Student: This site asks a binder to do two jobs at once: cover oily and aromatic side chains, and answer a cluster of positive charges beside them. The target is a four-helix bundle protein from bacteria, and the binder is a 92-residue minibinder.
Target sequence: MKWRKMLNLGHKNLNVWKLSLNLISEIYRLTKAYPKEELYGLTSQMRRAVVSVSSNIAEGASRRSYFERKRFYEISRSSLIELDTQLEISLKLNYISDGFINELSNLINHIFAMLTKLIDKTN
Starting binder: SEMEEELDKLEDELSDIQIVFAEVIADFIDIVGQTEEAKEAFDKFKEDVEEGKDPDEAIIDFAEKIIEIYSGNEDAKKDPVYRLMKAYVENN

Here is the predicted structure of the unmutated complex.
Amino acid sequence: MKWRKMLNLGHKNLNVWKLSLNLISEIYRLTKAYPKEELYGLTSQMRRAVVSVSSNIAEGASRRSYFERKRFYEISRSSLIELDTQLEISLKLNYISDGFINELSNLINHIFAMLTKLIDKTN
Amino acid sequence: SEMEEELDKLEDELSDIQIVFAEVIADFIDIVGQTEEAKEAFDKFKEDVEEGKDPDEAIIDFAEKIIEIYSGNEDAKKDPVYRLMKAYVENN
Repeated sequence: MKWRKMLNLGHKNLNVWKLSLNLISEIYRLTKAYPKEELYGLTSQMRRAVVSVSSNIAEGASRRSYFERKRFYEISRSSLIELDTQLEISLKLNYISDGFINELSNLINHIFAMLTKLIDKTN
Repeated sequence: SEMEEELDKLEDELSDIQIVFAEVIADFIDIVGQTEEAKEAFDKFKEDVEEGKDPDEAIIDFAEKIIEIYSGNEDAKKDPVYRLMKAYVENN
């Protein structure tokens, strides 16, 4: 029996990483509805940015050096900022509605806040 | 892509997050350049799921095989999906 339970899991890195996987799912579903002209443009860019959020969280969590962990978390947060801009572009191009983007923005803001806490933690 | 269409047919066998991970791996294969070995690994993943293998084990096996296939490709190893696959496998 695995000992990791929700009540006993105190590692914020696992929580932020799981949230970032949910964000991948949301971005992949969202971009399936984008025009096919964007397949190698905005769709590809957004999918790569959101995967980079998760992969850099995992990289940071695996590093023993505080400096390296902070660096990877900063890269992850930068990828999240990039994705936020791409969502604003999507809204301006009428690919998504205001209502849909509000739910996604809440998830993004939550991950951003958690990453910021990880970055600000003393080494 | 053809692999994404095939994955849509597994909706009854896979959870939403499991389908997305398989789609992420399939996108990686298309972007970095499909090989016969990668195509065979995808087909094996499909067969495993259709035959009732634990989907979490099937995804891990799929990811592990893809990591191995592209391990000699330095451009592929820089890809965020390659790095995500390694992290996912190591955490499970």
How does the starting binder meet that problem?

Tutor: On the target, Trp17, Leu21, Ile24, Tyr28 and Val51 offer apolar surface, while Arg29, Lys32, Arg47 and Arg48 bring the charge. The binder sets Val20 and Val24 (helix 2) and Pro80, Val81 and Leu84 (helix 6) against the first group, and acids such as Glu4, Asp8, Asp27 and Asp79 against the second. Keep in mind that structures and outcomes alike are predictions from modelled complexes, not measurements.

Student: The first mutant pairs D16I in helix 2 with N91F near the end of helix 6. What is at stake?

Tutor: Asp16 forms a salt bridge with the target's Arg29, and Asn91 only grazes Trp17. Together the changes are computed to be favorable, so this mutant becomes the best design so far. Ile16 now lies against Arg29 without a charge pair, and Phe91 rests on Leu14 and Trp17. Added apolar contact may outweigh the lost salt bridge, but the pair can't be split.

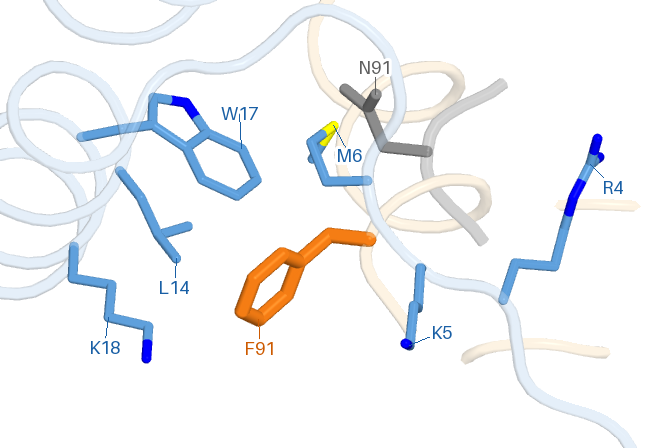
Close-up of N91F near the target's Leu14 and Trp17, with the old side chain gray, the new one orange and the target's residues blue. The close-ups each come from a single predicted structure, whose polar contacts are dashed; a bond that most other predictions lack is treated as absent in the text.

Student: Next is I17Q alone, one position along helix 2.

Tutor: Ile17 makes only slight contact with the target's Asn22 and Ser25. The change is computed to be strongly favorable, and it is kept. Oddly, Gln17 touches even less, just the edge of Ser25, so contacts don't account for the size of the gain. Perhaps a polar side chain simply suits these polar neighbors better than an oily one.

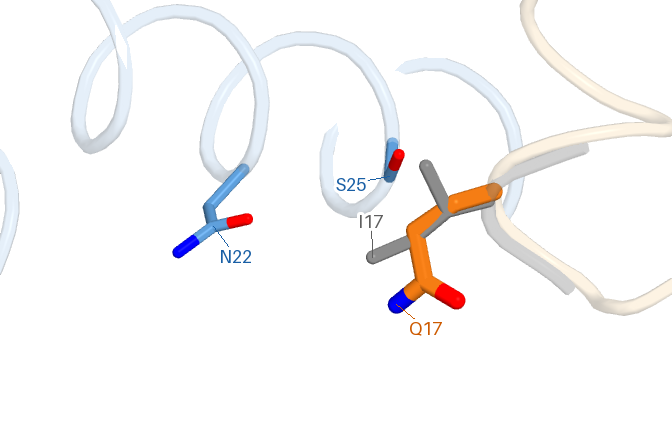
Close-up of I17Q near the target's Asn22 and Ser25.

Student: What about K46M, in helix 3?

Tutor: Lys46 has no steady contact with the target. The change is computed to be neutral, and the best design so far stands. Met46 finds no partner either, which fits a position away from the interface.

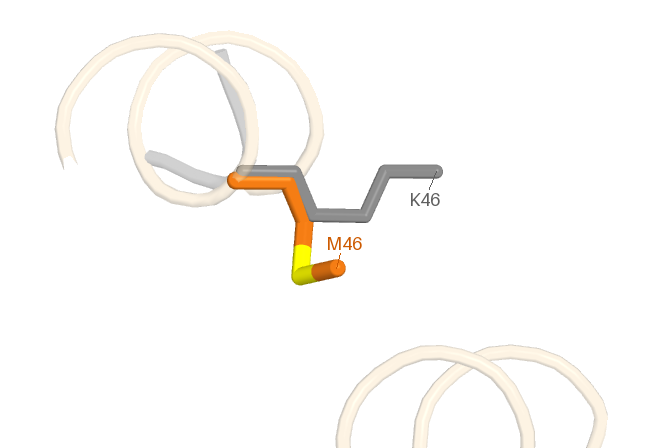
Close-up of K46M, with no target residue close enough to be drawn.

Student: Then a triple mutant: E23F in helix 2, D79I in the loop before helix 6, and R83M in helix 6.

Tutor: Glu23 lies against Tyr28 and pairs with Lys32, Asp79 pairs with Arg48, and Arg83 brushes Ser55 and Glu59. This combination is computed to be strongly unfavorable and is dropped. The model gives no trustworthy placement, so there are no new contacts to read. Removing two acids that face positive charges is a plausible cause, though no single change can be blamed.

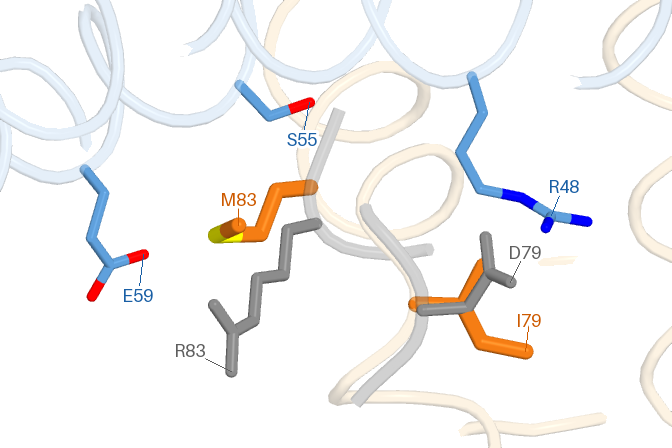
Close-up of D79I and R83M near the target's Arg48, Ser55 and Glu59.

Student: R83K keeps the positive charge. It comes with A87Q, one turn further along helix 6.

Tutor: Arg83 has those light contacts with Ser55 and Glu59, and Ala87 grazes Trp17 and Ala58. As a pair, the changes are computed to be unfavorable by a wide margin, so the best stays put. Lys83 touches only Ser55. Gln87 gains a hydrogen bond to the backbone of Ser55, yet Ile16 leaves Arg29 and Val20 leaves Ile24 and Tyr28. The bulkier residue at 87 may disturb the fit, but that is a guess.

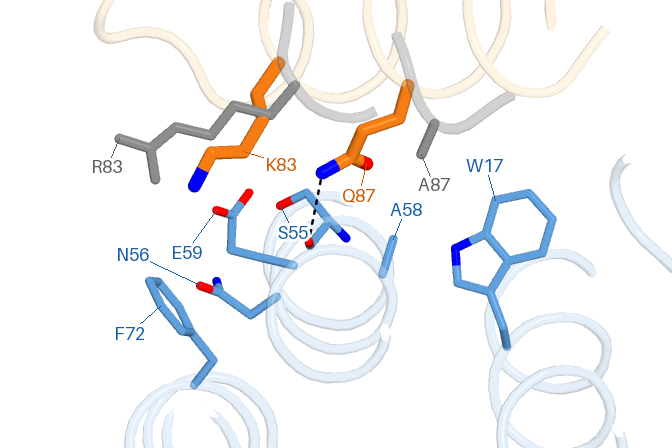
Close-up of R83K and A87Q near the target's Trp17, Ser55, Ala58 and Glu59.

Student: Now V20T and D27I in helix 2, with D79K in the loop.

Tutor: Val20 packs against Ile24, Ser25 and Tyr28. Asp27 hydrogen-bonds to Tyr28 and pairs with Arg47, while Asp79 pairs with Arg48. Far from helping, the trio is computed to be strongly unfavorable, and it is not carried forward. Again no reliable placement emerges. Lys79 would put a positive charge where Arg48 already sits, a likely contributor among three.

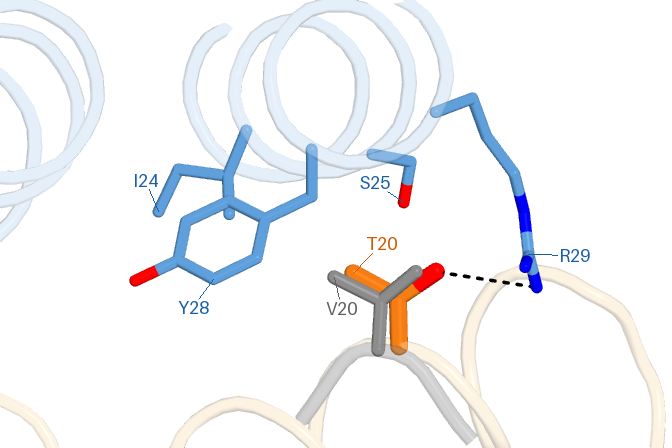
Close-up of V20T near the target's Ile24, Ser25 and Tyr28.

Student: Could D79H work better, combined with Q17G?

Tutor: Gln17 only skims Ser25, and Asp79 holds its salt bridge to Arg48. The double mutant is computed to be very unfavorable, and the best is unchanged. Gly17 touches nothing steadily, and His79 keeps a hydrogen bond to Arg48. Val20 loses Ile24 and Glu23 loses Tyr28, although Pro80 and Leu84 gain Val51. Glycine may loosen helix 2, but the two changes aren't separated.

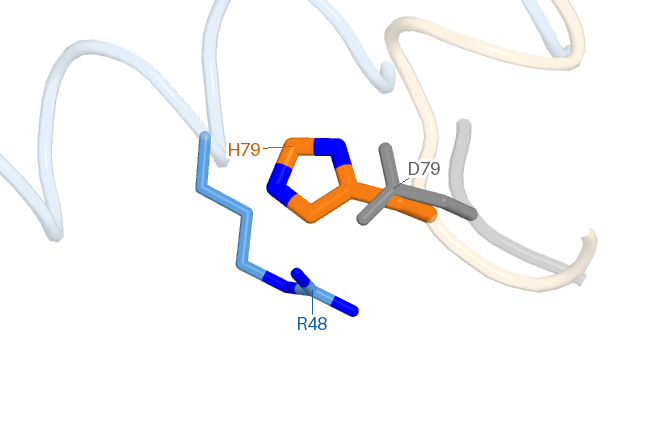
Close-up of D79H near the target's Arg48.

Student: The next mutant has I19L in helix 2, N73D in a loop, and V81A in helix 6.

Tutor: Ile19 and Asn73 have no steady target contact, while Val81 packs on Val51. The set is computed to be favorable and becomes the best design so far. Leu19 and Asp73 still touch nothing, and Ala81 only grazes Val51. Elsewhere, Glu4 gains a salt bridge with Lys32, and Pro80 settles on Val51 and Ser52. A smaller residue at 81 may give Pro80 room, but the credit belongs to the set.

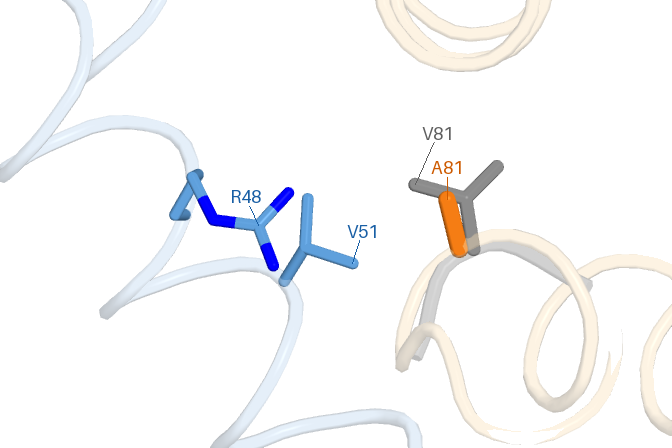
Close-up of V81A near the target's Arg48 and Val51.

Student: V24Q is a single change in the middle of helix 2. What does Val24 do?

Tutor: It packs against Tyr28 and Val51. Replacing it is computed to be strongly unfavorable, and here one change bears the whole loss. Yet Gln24 still reaches Tyr28 and Val51, and adds Ile24. Contacts alone don't explain the result; the likely cost is placing a polar group against an apolar patch.

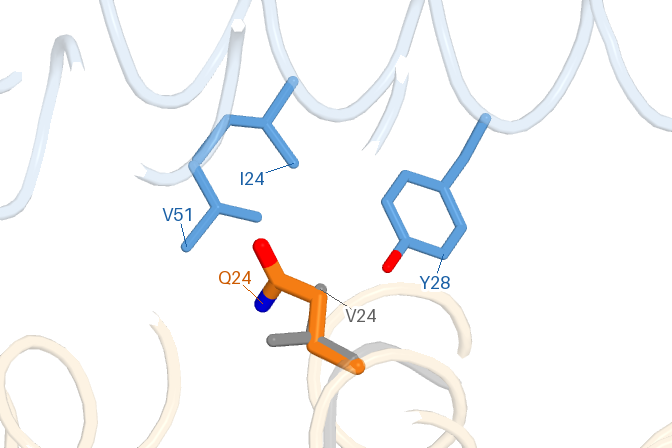
Close-up of V24Q near the target's Ile24, Tyr28 and Val51.

Student: And E23M with A26P, both in helix 2?

Tutor: Glu23 lies on Tyr28 and pairs with Lys32; Ala26 has no steady contact. The two together are computed to be highly unfavorable, so the best design so far remains. Met23 packs on Ser25 and Tyr28 but can't pair with Lys32, and the whole binder shifts. Proline fits poorly inside a helix, which may be why, though losing the charge could matter too.

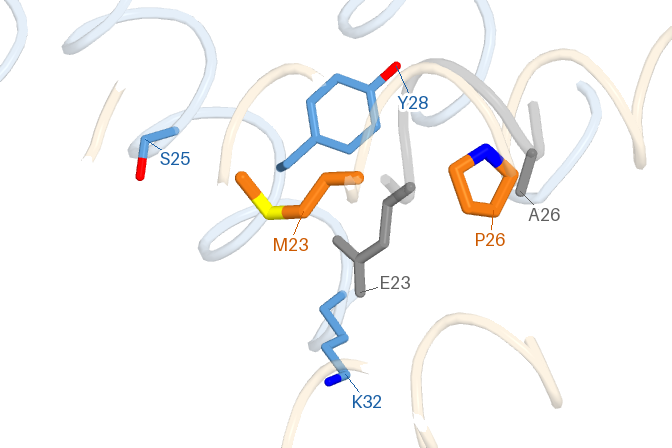
Close-up of E23M and A26P near the target's Ser25, Tyr28 and Lys32.

Student: Suppose the contacts get bigger and smaller at once: V20W in helix 2, with P80G and A87I in helix 6.

Tutor: Val20 packs on Ile24, Ser25 and Tyr28, Pro80 on Val51 and Ser52, and Ala87 brushes Trp17 and Ala58. The mutant is computed to be unfavorable, and severely so; nothing is kept. No dependable placement results. Tryptophan may be too large for valine's place, but the other two changes are equally open to suspicion.

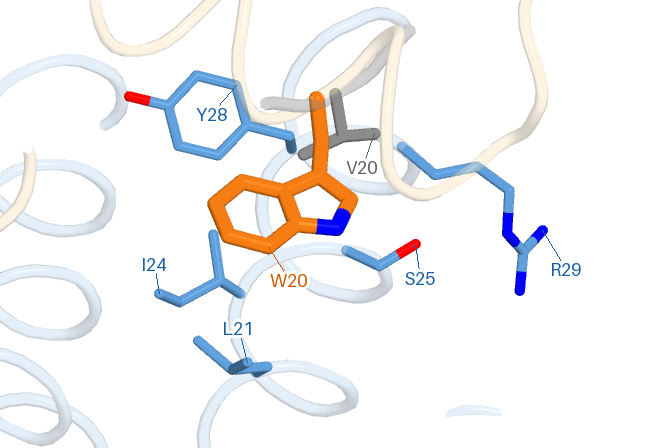
Close-up of V20W near the target's Leu21, Ile24, Ser25 and Tyr28.

Student: Here is a trimming mutant: E23D in helix 2, R83V and L84A in helix 6.

Tutor: Glu23 contacts Tyr28 and Lys32, Arg83 lightly touches several residues including Glu59, and Leu84 packs on Trp17, Ser54 and Ser55. The outcome is computed to be strongly unfavorable, leaving the best as it was. Asp23 keeps Tyr28 but loses Lys32, Val83 packs on Ser55 and Glu59, and Ala84 keeps only a hydrogen bond from its backbone to Ser55. Shorter side chains at 23 and 84 probably give up reach, in shares we can't assign.

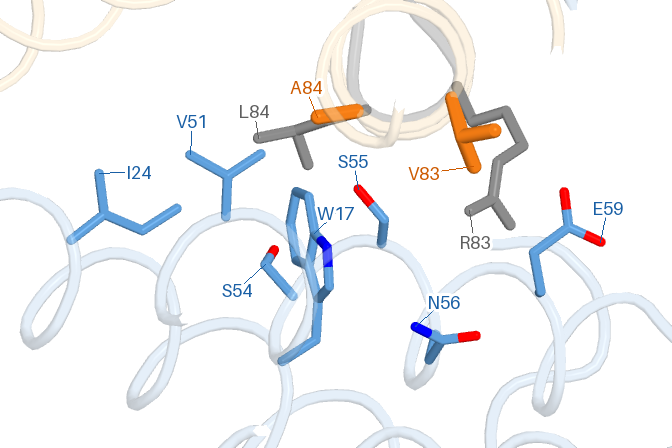
Close-up of R83V and L84A near the target's Trp17, Ser54, Ser55 and Glu59.

Student: Q17I restores the starting residue in helix 2. It arrives with D79N and F91N.

Tutor: In the current best, Gln17 hydrogen-bonds to Asn22, Asp79 pairs with Arg48, and Phe91 packs on Trp17. This mutant is computed to be far less favorable, and it is set aside. Ile17 packs on Leu21, Asn79 barely meets Arg48, Asn91 has no steady contact, and the binder shifts. Asparagine has no charge to offer Arg48, one likely loss among several.

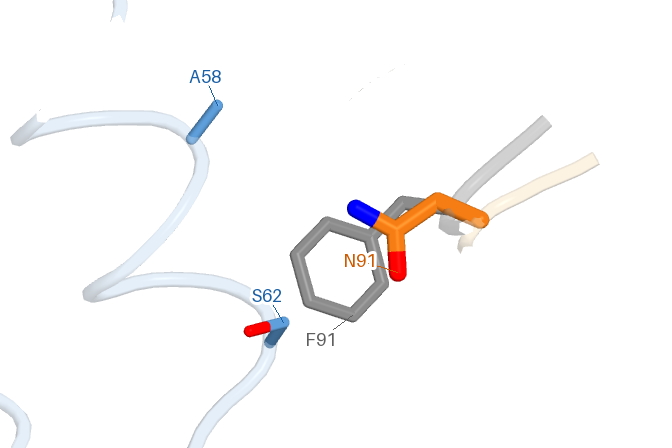
Close-up of F91N near the target's Ala58 and Ser62, with the old binder laid onto the new pose.

Student: I16W, by itself?

Tutor: Ile16 packs on Arg29. The change is computed to be neither favorable nor unfavorable, so the best holds. Trp16 adds contact with Tyr28 and a hydrogen bond to the backbone of Ser25, but Asp27 no longer packs on Tyr28. Gains and losses may cancel.

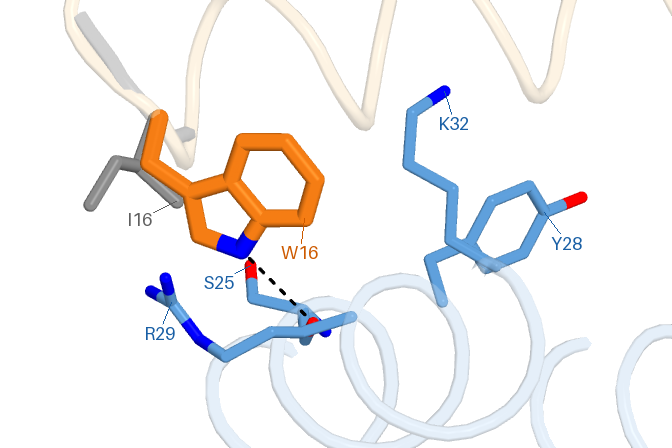
Close-up of I16W near the target's Ser25, Tyr28 and Arg29.

Student: D30N, also in helix 2?

Tutor: Asp30 has no steady target contact. Its replacement is computed to be about as favorable as the best design so far, which stays. Asn30 touches nothing. Arg83 now pairs with Glu59 but also comes near the like-charged Arg63, which may offset the benefit.

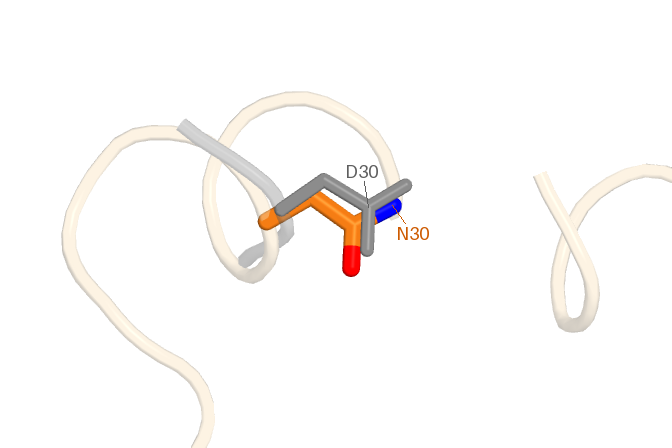
Close-up of D30N, with no target residue close enough to be drawn.

Student: F91A tests the aromatic ring alone.

Tutor: Phe91 packs on Trp17. Removing the ring is computed to be roughly neutral, and the best is retained. Ala91 still packs on Trp17 and also Lys12, while Arg83 pairs with Glu59. A small apolar residue seems to suffice here.

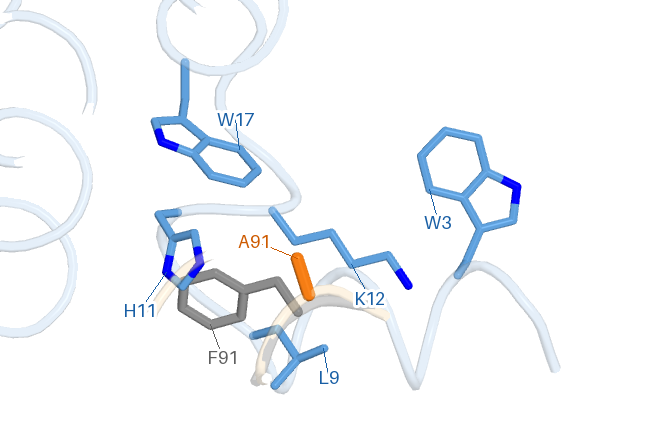
Close-up of F91A near the target's Lys12 and Trp17.

Student: Next come Q17W and D27I in helix 2, with L84V in helix 6.

Tutor: Gln17 bonds to Asn22, Asp27 serves Tyr28 and Arg47, and Leu84 packs on Trp17, Ser54 and Ser55. The trio is computed to be strongly unfavorable and goes no further. There is no credible placement to inspect. Losing Asp27's charge opposite Arg47 is a reasonable suspect, not a proven one.

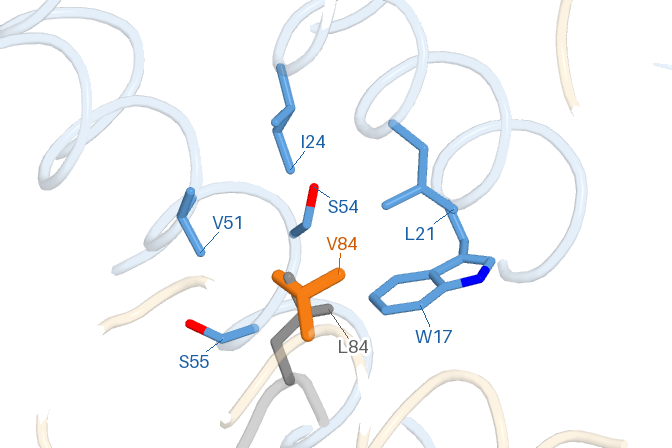
Close-up of L84V near the target's Trp17, Ser54 and Ser55.

Student: D79E keeps the acid. With it come D8L in helix 1 and V20Q in helix 2.

Tutor: Asp8 pairs with Lys32, Val20 packs on Ile24, Ser25 and Tyr28, and Asp79 pairs with Arg48. The combination is computed to be heavily unfavorable, so the best doesn't change. Glu79 does keep its salt bridge, but Leu8 touches nothing and Gln20 trades Tyr28 for a hydrogen bond to the backbone of Leu21. Glu4 also loses Lys32, so weaker charge pairing there is a likely factor.

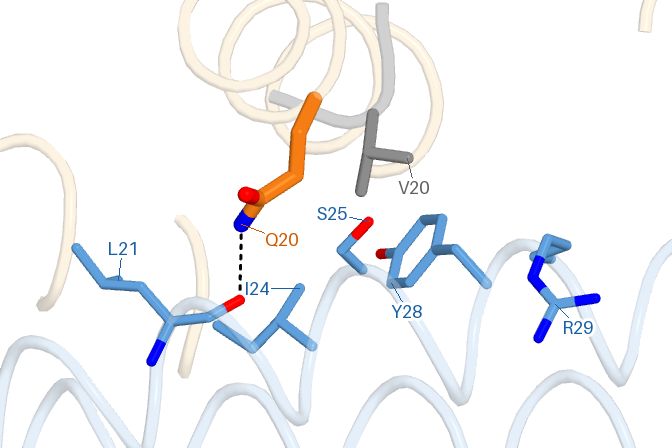
Close-up of V20Q near the target's Leu21, Ile24, Ser25 and Tyr28.

Student: Which design is the overall best?

Tutor: The mutant that added I19L, N73D and V81A, on top of D16I, N91F and I17Q. It is computed to be far more favorable than the starting binder.
Final binder: SEMEEELDKLEDELSIQQLVFAEVIADFIDIVGQTEEAKEAFDKFKEDVEEGKDPDEAIIDFAEKIIEIYSGDEDAKKDPAYRLMKAYVEFN

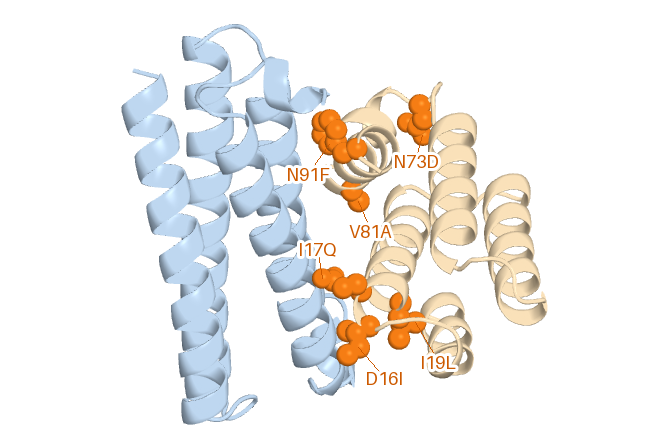
The whole final complex, with the target pale blue, the binder pale orange and the side chains that differ from the start shown as orange spheres.

Student: So what does this target want from a binder?

Tutor: The predictions favor an apolar core ringed by acids. Val24 against Tyr28 and Val51 has the clearest support, since a polar swap there fails alone. Val20, Pro80 and Leu84 appear to extend that core over Ile24, Val51 and Trp17, but were only changed in company. Acids at 4, 8, 23, 27 and 79 answer Lys32, Arg47 and Arg48; every mutant that alters 8, 23, 27 or 79 does worse, always with other changes present. Position 17 favors glutamine over isoleucine, while 16 tolerates isoleucine or tryptophan and 91 phenylalanine or alanine. What to avoid is polarity at 24 and, more tentatively, lost acids near the positive cluster, proline within helix 2, and bulk at 20 or 87.